The target is the bacterial hydrogenase assembly chaperone HypC/HupF.

Target sequence: MCLAIPAKLIRVDEQMGTVDVDGIRRDVSLLLLQDAKIGDYLIVHAGFAIHSVDEAEALASLQLLRQMAALPEAQKP

Starting antibody Fv, with its heavy (HC) and light (LC) chains each numbered sequentially: VH: QVQLVQSGAEVKKPGSSVKVSCKASGYTSTDQKISWVRQAPGQGLEYLGIIAIEYDKTNYNEKFKGRVTITADKSTSTAYMELSSLRSEDTAVYYCAREGGYDLFTTDFMEVWGQGTMVTVSS VL: DVVMTQSPLSLPVTLGQPASISCRSSQSVQFSEGKNYLYWFQQRPGQSPRRLIYEASNRSSGVPDRFSGSGSGTDFTLKISRVEAEDVGVYYCMQAKHLPLTFGQGTKLEIK

Computed backbone of the complex, before any changes:
Amino acid sequence: MCLAIPAKLIRVDEQMGTVDVDGIRRDVSLLLLQDAKIGDYLIVHAGFAIHSVDEAEALASLQLLRQMAALPEAQKP
Amino acid sequence: QVQLVQSGAEVKKPGSSVKVSCKASGYTSTDQKISWVRQAPGQGLEYLGIIAIEYDKTNYNEKFKGRVTITADKSTSTAYMELSSLRSEDTAVYYCAREGGYDLFTTDFMEVWGQGTMVTVSS
Amino acid sequence: DVVMTQSPLSLPVTLGQPASISCRSSQSVQFSEGKNYLYWFQQRPGQSPRRLIYEASNRSSGVPDRFSGSGSGTDFTLKISRVEAEDVGVYYCMQAKHLPLTFGQGTKLEIK
């Protein structure tokens, strides 16, 4: 199971979009999520946006991921 | 190692429907997108639509909207394409295909193909 | 729909010689800087299509290095540096930037 990282949609050009993941831009296909809008947080699988998530949920998930990255690396989980 | 195995050939009468299956085998995946493409005898390739099996999200080629229905059974990793109101010009080999290896942000299409299902529409 | 026009439609080639297939789209298939949503497929007689090239220029796994793709925007080329007997078949380009996904009409490669 891949960890789902919310990605913020910052550009739309027809069925293609650009998402921002922690400052890194990536292409995404909006083929399967036709109602996506700039500012939405999207769940992406294999380069396709599948669904959007609530902004509060997205920010909470990102905060948790940052907390995990700050943990000591004494042992790999 | 992933294979797409399609249902067998069908002979149908005009006005009826056909439902073709496409089962992913070789491993279980939680995130598969299956595209459907057809090829009339001696002719080129034509896109029908796509489904994300896990999320039951679809997109259809507008040309076939109203006649094609793409569905999935995620418990068996199987996609289905149903074409209704069949006409002789719907005679074709119907293929399923999926994207290649899993990468979160690599948008990909149609690397793995099924063997094809011949559908013949005749009286 | 975006029209994908291939040239030539029939391509007889001598074994060991290079071959080149052109694909032109009616609209740009480029999205972000430098990335083109253009794909090449080979269909050998009696077989399912096989993807050769993704994103205009990247070879799919297991595709020999004698196959290469190039181009940008609306104009794309598939090249075979030295044609082998196993290369006989029909070659299709496809765009995935615009909906619906559309294929070229195909180029039949034959050994003369």

All structures and mutation effects described here come from computation, not from experiment.

## Round 1: HC I50V and T106V

Combining HC I50V and T106V leaves predicted binding essentially unchanged. HC Val50, in CDR-H2, is one carbon smaller than isoleucine but still rests against target Leu31. HC position 106, in CDR-H3, only grazes target Ala46 and Gly47 with either side chain. The starting design remains the parent sequence.

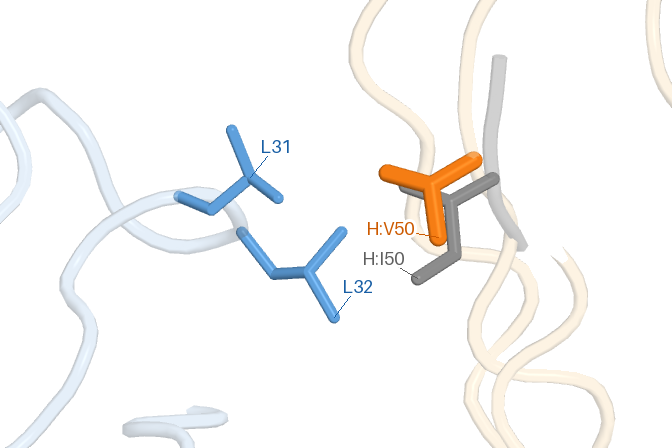
HC I50V beside target Leu31 and Leu32, with the old side chain in gray, the new one in orange and target residues in blue. Each close-up shows one of several predicted models, with close polar atoms joined by dashes; a bond that most other predictions lack is treated as absent in the text.

## Round 2: HC K33V

HC K33V, in CDR-H1, improves predicted binding. The lysine lies against target Leu32 and Phe48, a hydrophobic setting for a charged residue. Valine keeps only the Phe48 contact, and HC Ile50 now reaches that ring too. Among other shifts, HC Tyr55 loses its hydrogen bond to target His45. The gain probably comes from giving target Phe48 nonpolar neighbors, and K33V enters the parent sequence.

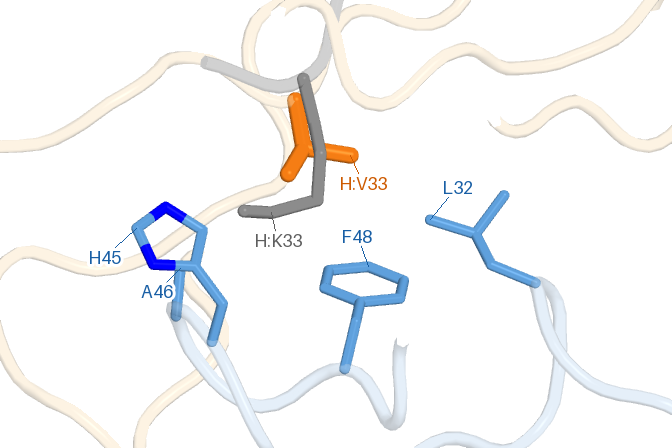
HC K33V with target Leu32, His45, Ala46 and Phe48.

## Round 3: LC Q27Y and Y37H

With LC Q27Y and Y37H, both in CDR-L1, predicted binding is weaker. LC Tyr37 touches target Met16 and hydrogen-bonds to target Asp27, whereas the shorter histidine keeps only the Met16 contact. LC Gln27 brushes target Glu14, and its replacement finds no stable partner. The lost hydrogen bond is a plausible cause, but the mutations are not tested separately. Neither is kept.

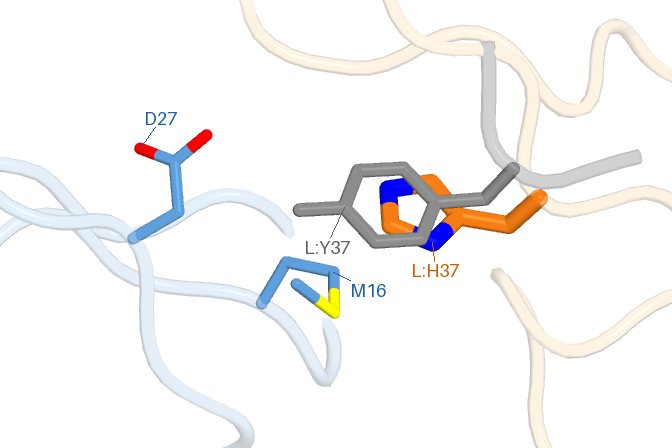
LC Y37H with target Met16 and Asp27.

## Round 4: LC K35I

LC K35I reduces predicted binding and is discarded. Both side chains make only marginal contact with target Asp27, so direct contacts explain little. However, this CDR-L1 lysine forms a salt bridge with that aspartate in the starting model, and its charge may still help at a distance. Contacts also shift elsewhere, with losses in CDR-H2 and a new salt bridge between HC Asp103 and target Arg26.

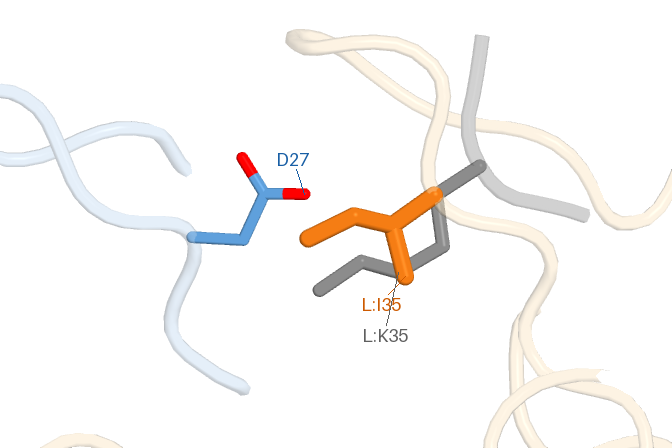
LC K35I beside target Asp27.

## Round 5: HC N59Y and LC L99S

Predicted binding is stronger when HC N59Y is paired with LC L99S. HC Asn59, in CDR-H2, hydrogen-bonds to target Gln34 and the backbone of target Leu31. Tyrosine gives up those bonds and lies against both residues. In CDR-L3, LC Leu99 touches the same two residues and target Gln15, while serine retains only Gln15.

The aromatic ring may take over surface that the leucine vacates, although neither mutation can be credited alone. Both join the parent sequence.

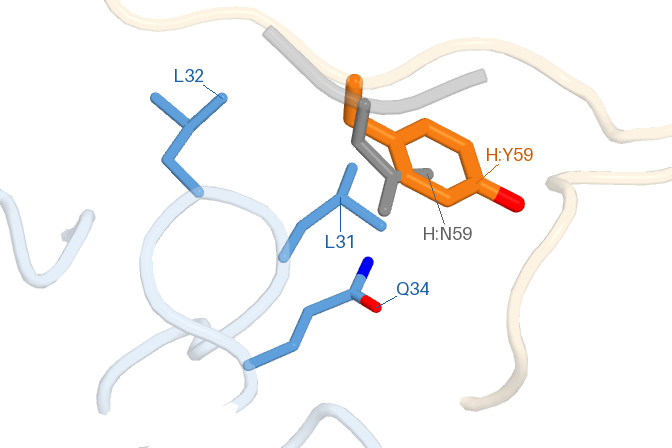
HC N59Y with target Leu31, Leu32 and Gln34.

## Round 6: HC T107L

The CDR-H3 mutation HC T107L strengthens predicted binding. Threonine contacts target Gly47 and Phe48. Leucine keeps both and extends to target Met16, Val28 and Ser29, which suggests that its longer, nonpolar side chain fills space that threonine leaves open. Nearby, HC Leu104 gains contact with target His45, while HC Phe105 loses target Val19. T107L is carried forward.

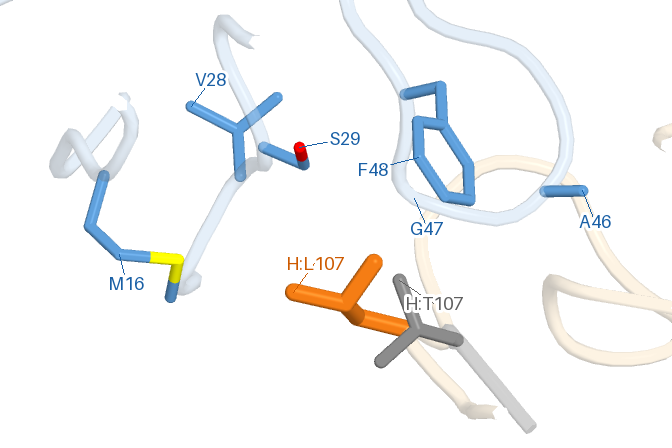
HC T107L among target Met16, Val28, Ser29, Ala46, Gly47 and Phe48.

## Round 7: HC L107Y

Predicted binding is reduced by HC L107Y. Tyrosine preserves most of leucine's contacts but loses target Val28, and HC Leu104 slips away from target His45. A rigid ring with a polar tip seems to fit this space less well than a branched aliphatic chain. The parent sequence keeps leucine.

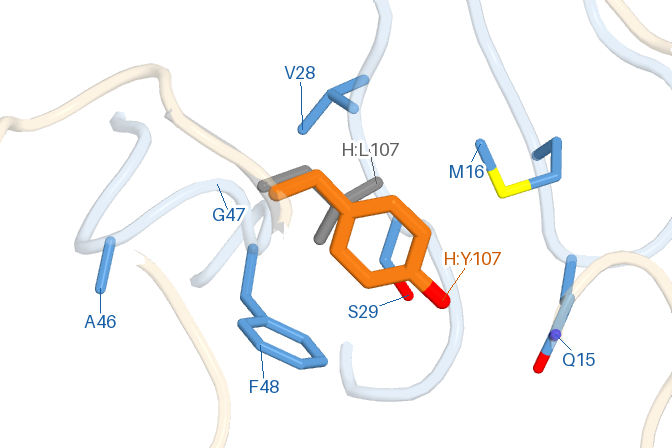
HC L107Y among target Gln15, Met16, Val28, Ser29, Ala46, Gly47 and Phe48.

## Round 8: HC Y55Q

HC Y55Q makes little difference to predicted binding. The CDR-H2 tyrosine leans on target His45 and Ile50, and glutamine reaches only the latter. The ring's contact with the histidine therefore appears dispensable. The mutation is not adopted.

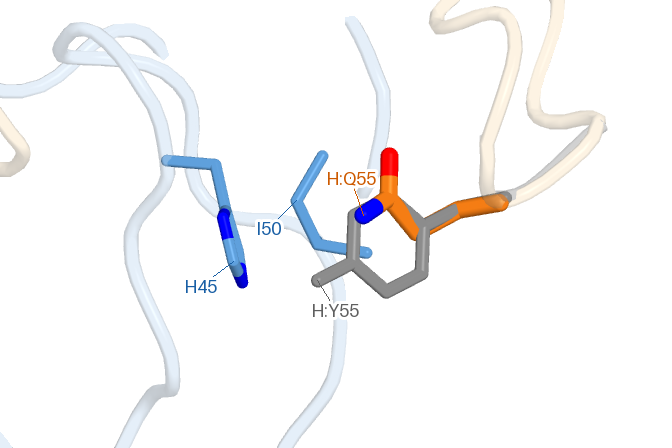
HC Y55Q with target His45 and Ile50.

## Round 9: HC F109Y

After HC F109Y, predicted binding is about the same. In the parent sequence, this CDR-H3 phenylalanine only skims target Phe48. Tyrosine adds faint contacts with target Met16 and Ser29, but its hydroxyl gains no hydrogen bond to the target. Phenylalanine stays.

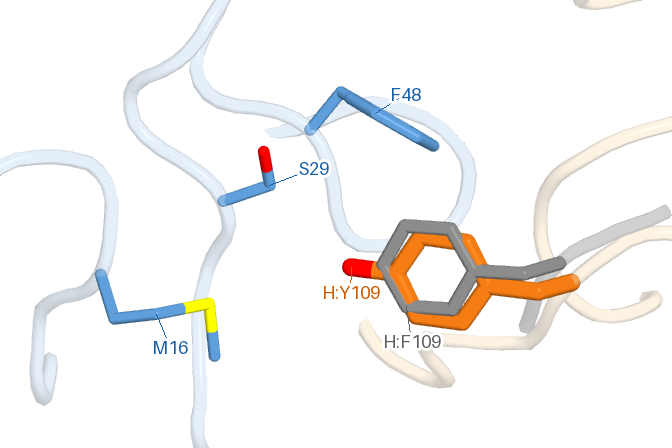
HC F109Y near target Met16, Ser29 and Phe48.

## Round 10: HC K57I

HC K57I, in CDR-H2, leaves predicted binding unchanged. Both side chains touch target Leu32. Lysine also hydrogen-bonds to the backbone of target Ile50, whereas isoleucine packs against that residue. This looks like an even trade of a polar contact for a nonpolar one, and the parent sequence retains lysine.

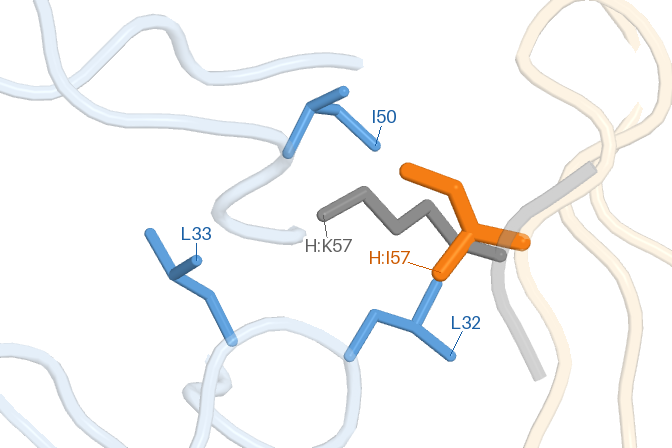
HC K57I with target Leu32, Leu33 and Ile50.

## Round 11: HC L104D

Predicted binding holds steady with HC L104D. Aspartate loses leucine's contact with target His45, but the backbone of this CDR-H3 residue still hydrogen-bonds to the backbone of target Ala46 and Gly47. Such bonds need no particular side chain, which may explain why even a charge is tolerated. The mutation is not kept.

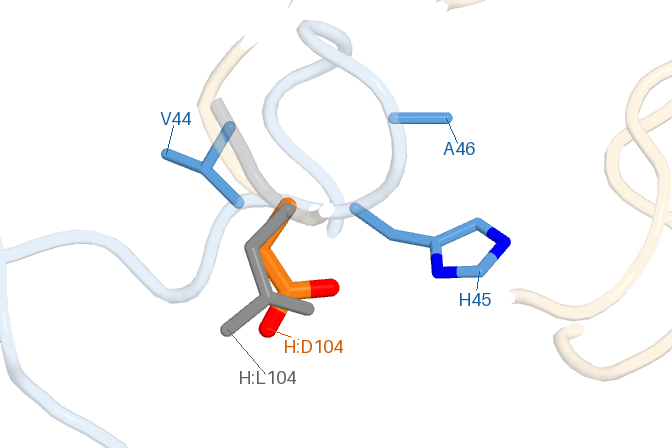
HC L104D beside target Val44, His45 and Ala46.

## Round 12: LC F31Y

LC F31Y has no clear effect on predicted binding. Either ring at this CDR-L1 position covers target Arg11, Asp13, Met16, Gly17 and Asp27. Tyrosine adds hydrogen bonds to the side chain and backbone of target Thr18. These may merely repay the cost of removing water from the polar groups involved. Phenylalanine remains in the parent sequence.

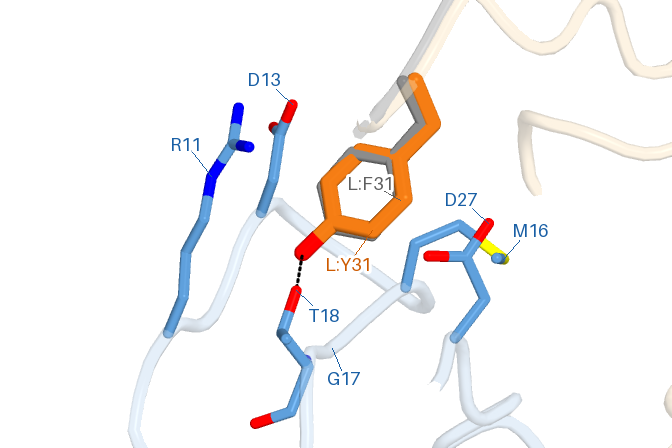
LC F31Y with target Arg11, Asp13, Met16, Gly17, Thr18 and Asp27.

## Round 13: HC L104Y

With HC L104Y, predicted binding is comparable to that of the parent sequence. Tyrosine reproduces leucine's contact with target His45 and its backbone bonds to target Ala46 and Gly47. The larger side chain gains no further partner and is not carried forward.

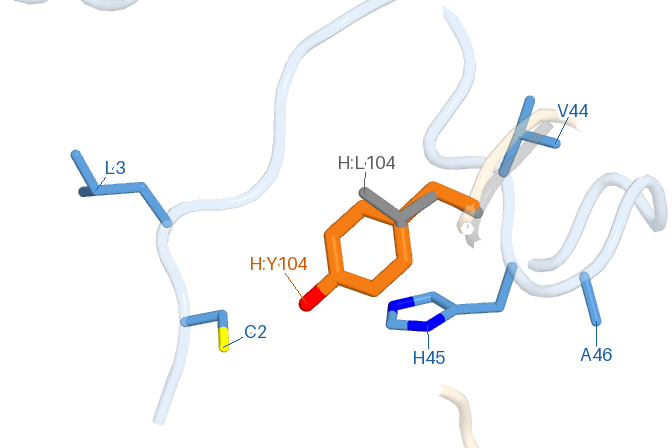
HC L104Y with target Cys2, Leu3, Val44, His45 and Ala46.

## Round 14: HC L107G

HC L107G weakens predicted binding. Leucine's packing against target Met16, Val28, Ser29 and Phe48 disappears, leaving only glancing contact with target Ala46 and Gly47. Glycine probably leaves a gap and may also loosen the loop. Leucine is retained.

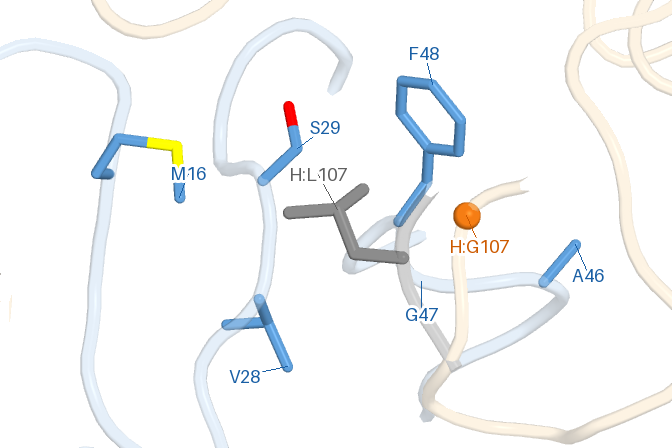
HC L107G among target Met16, Val28, Ser29, Ala46, Gly47 and Phe48.

## Round 15: HC T58W

Predicted binding is unchanged by HC T58W. Threonine at this CDR-H2 position hardly reaches target Leu32, and the much larger tryptophan does no more. Extra bulk seems to offer little where a side chain is poorly placed to meet the target. The parent sequence stays as it is.

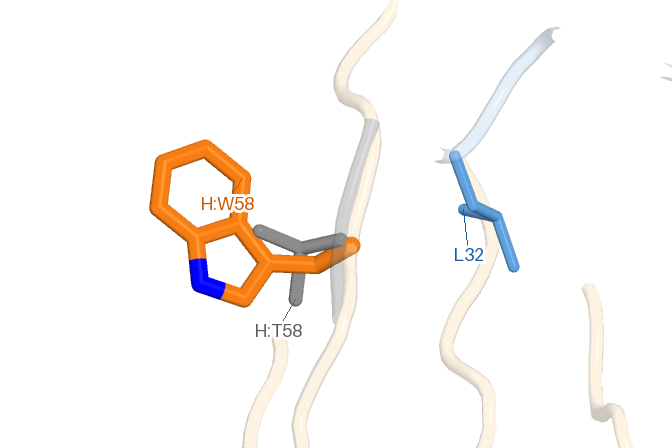
HC T58W near target Leu32.

## Round 16: HC L104M

HC L104M yields similar predicted binding and is not adopted. Methionine touches target Ile5 in place of His45, while the backbone bonds to target Ala46 and Gly47 persist. Together with the aspartate and tyrosine variants, this suggests that the position contributes mainly through its backbone.

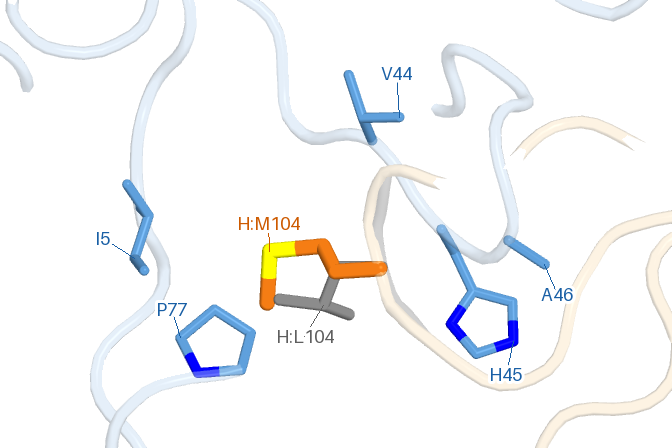
HC L104M with target Ile5, Val44, His45, Ala46 and Pro77.

## What the predictions favor

The best design of the series carries HC K33V, N59Y and T107L together with LC L99S. Its predicted binding is far stronger than that of the starting design, and its interface is modelled with confidence.

Final sequence: VH: QVQLVQSGAEVKKPGSSVKVSCKASGYTSTDQVISWVRQAPGQGLEYLGIIAIEYDKTYYNEKFKGRVTITADKSTSTAYMELSSLRSEDTAVYYCAREGGYDLFTLDFMEVWGQGTMVTVSS VL: DVVMTQSPLSLPVTLGQPASISCRSSQSVQFSEGKNYLYWFQQRPGQSPRRLIYEASNRSSGVPDRFSGSGSGTDFTLKISRVEAEDVGVYYCMQAKHSPLTFGQGTKLEIK

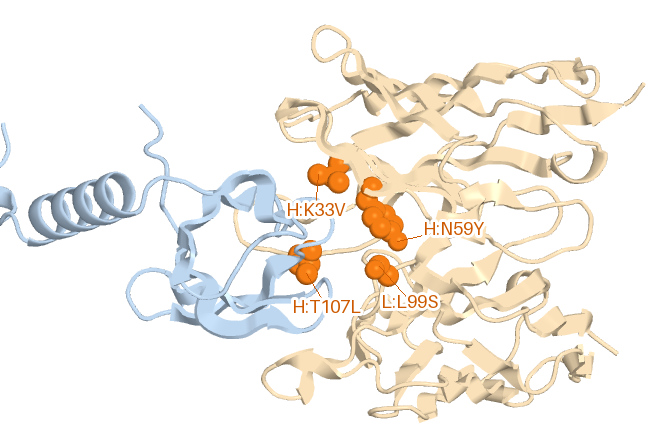
The whole final complex, with the target in pale blue, the binder in pale orange and side chains that differ from the start as orange spheres.

The predictions favor aliphatic side chains around target Phe48, with valine at HC 33 and leucine at HC 107, where it also reaches target Met16, Val28 and Ser29. Near target Leu31, they favor HC Tyr59 and LC Ser99 as a pair. HC 104 pairs with the backbone of target Ala46 and Gly47 and accepts varied side chains. Beside it, HC Phe105 covers target Ala7, Val21, Arg26 and Val44, although no mutation tests its importance.

The light chain meets a more acidic surface. Either phenylalanine or tyrosine serves at LC 31, while LC Ser32 and Tyr37 hydrogen-bond to target Asp27. LC Lys97 forms a salt bridge with target Asp13, and LC His98 hydrogen-bonds to target Glu14, though neither position is varied.

The predictions argue against lysine at HC 33, against threonine, glycine or tyrosine at HC 107, and against isoleucine in place of LC Lys35. They also disfavor the LC Q27Y and Y37H pair, which costs a hydrogen bond to target Asp27. Added bulk at the margins or an extra hydroxyl brings no predicted gain. Overall, they favor nonpolar side chains sized to the target's hydrophobic patch, with polar and positive partners kept near its acidic residues.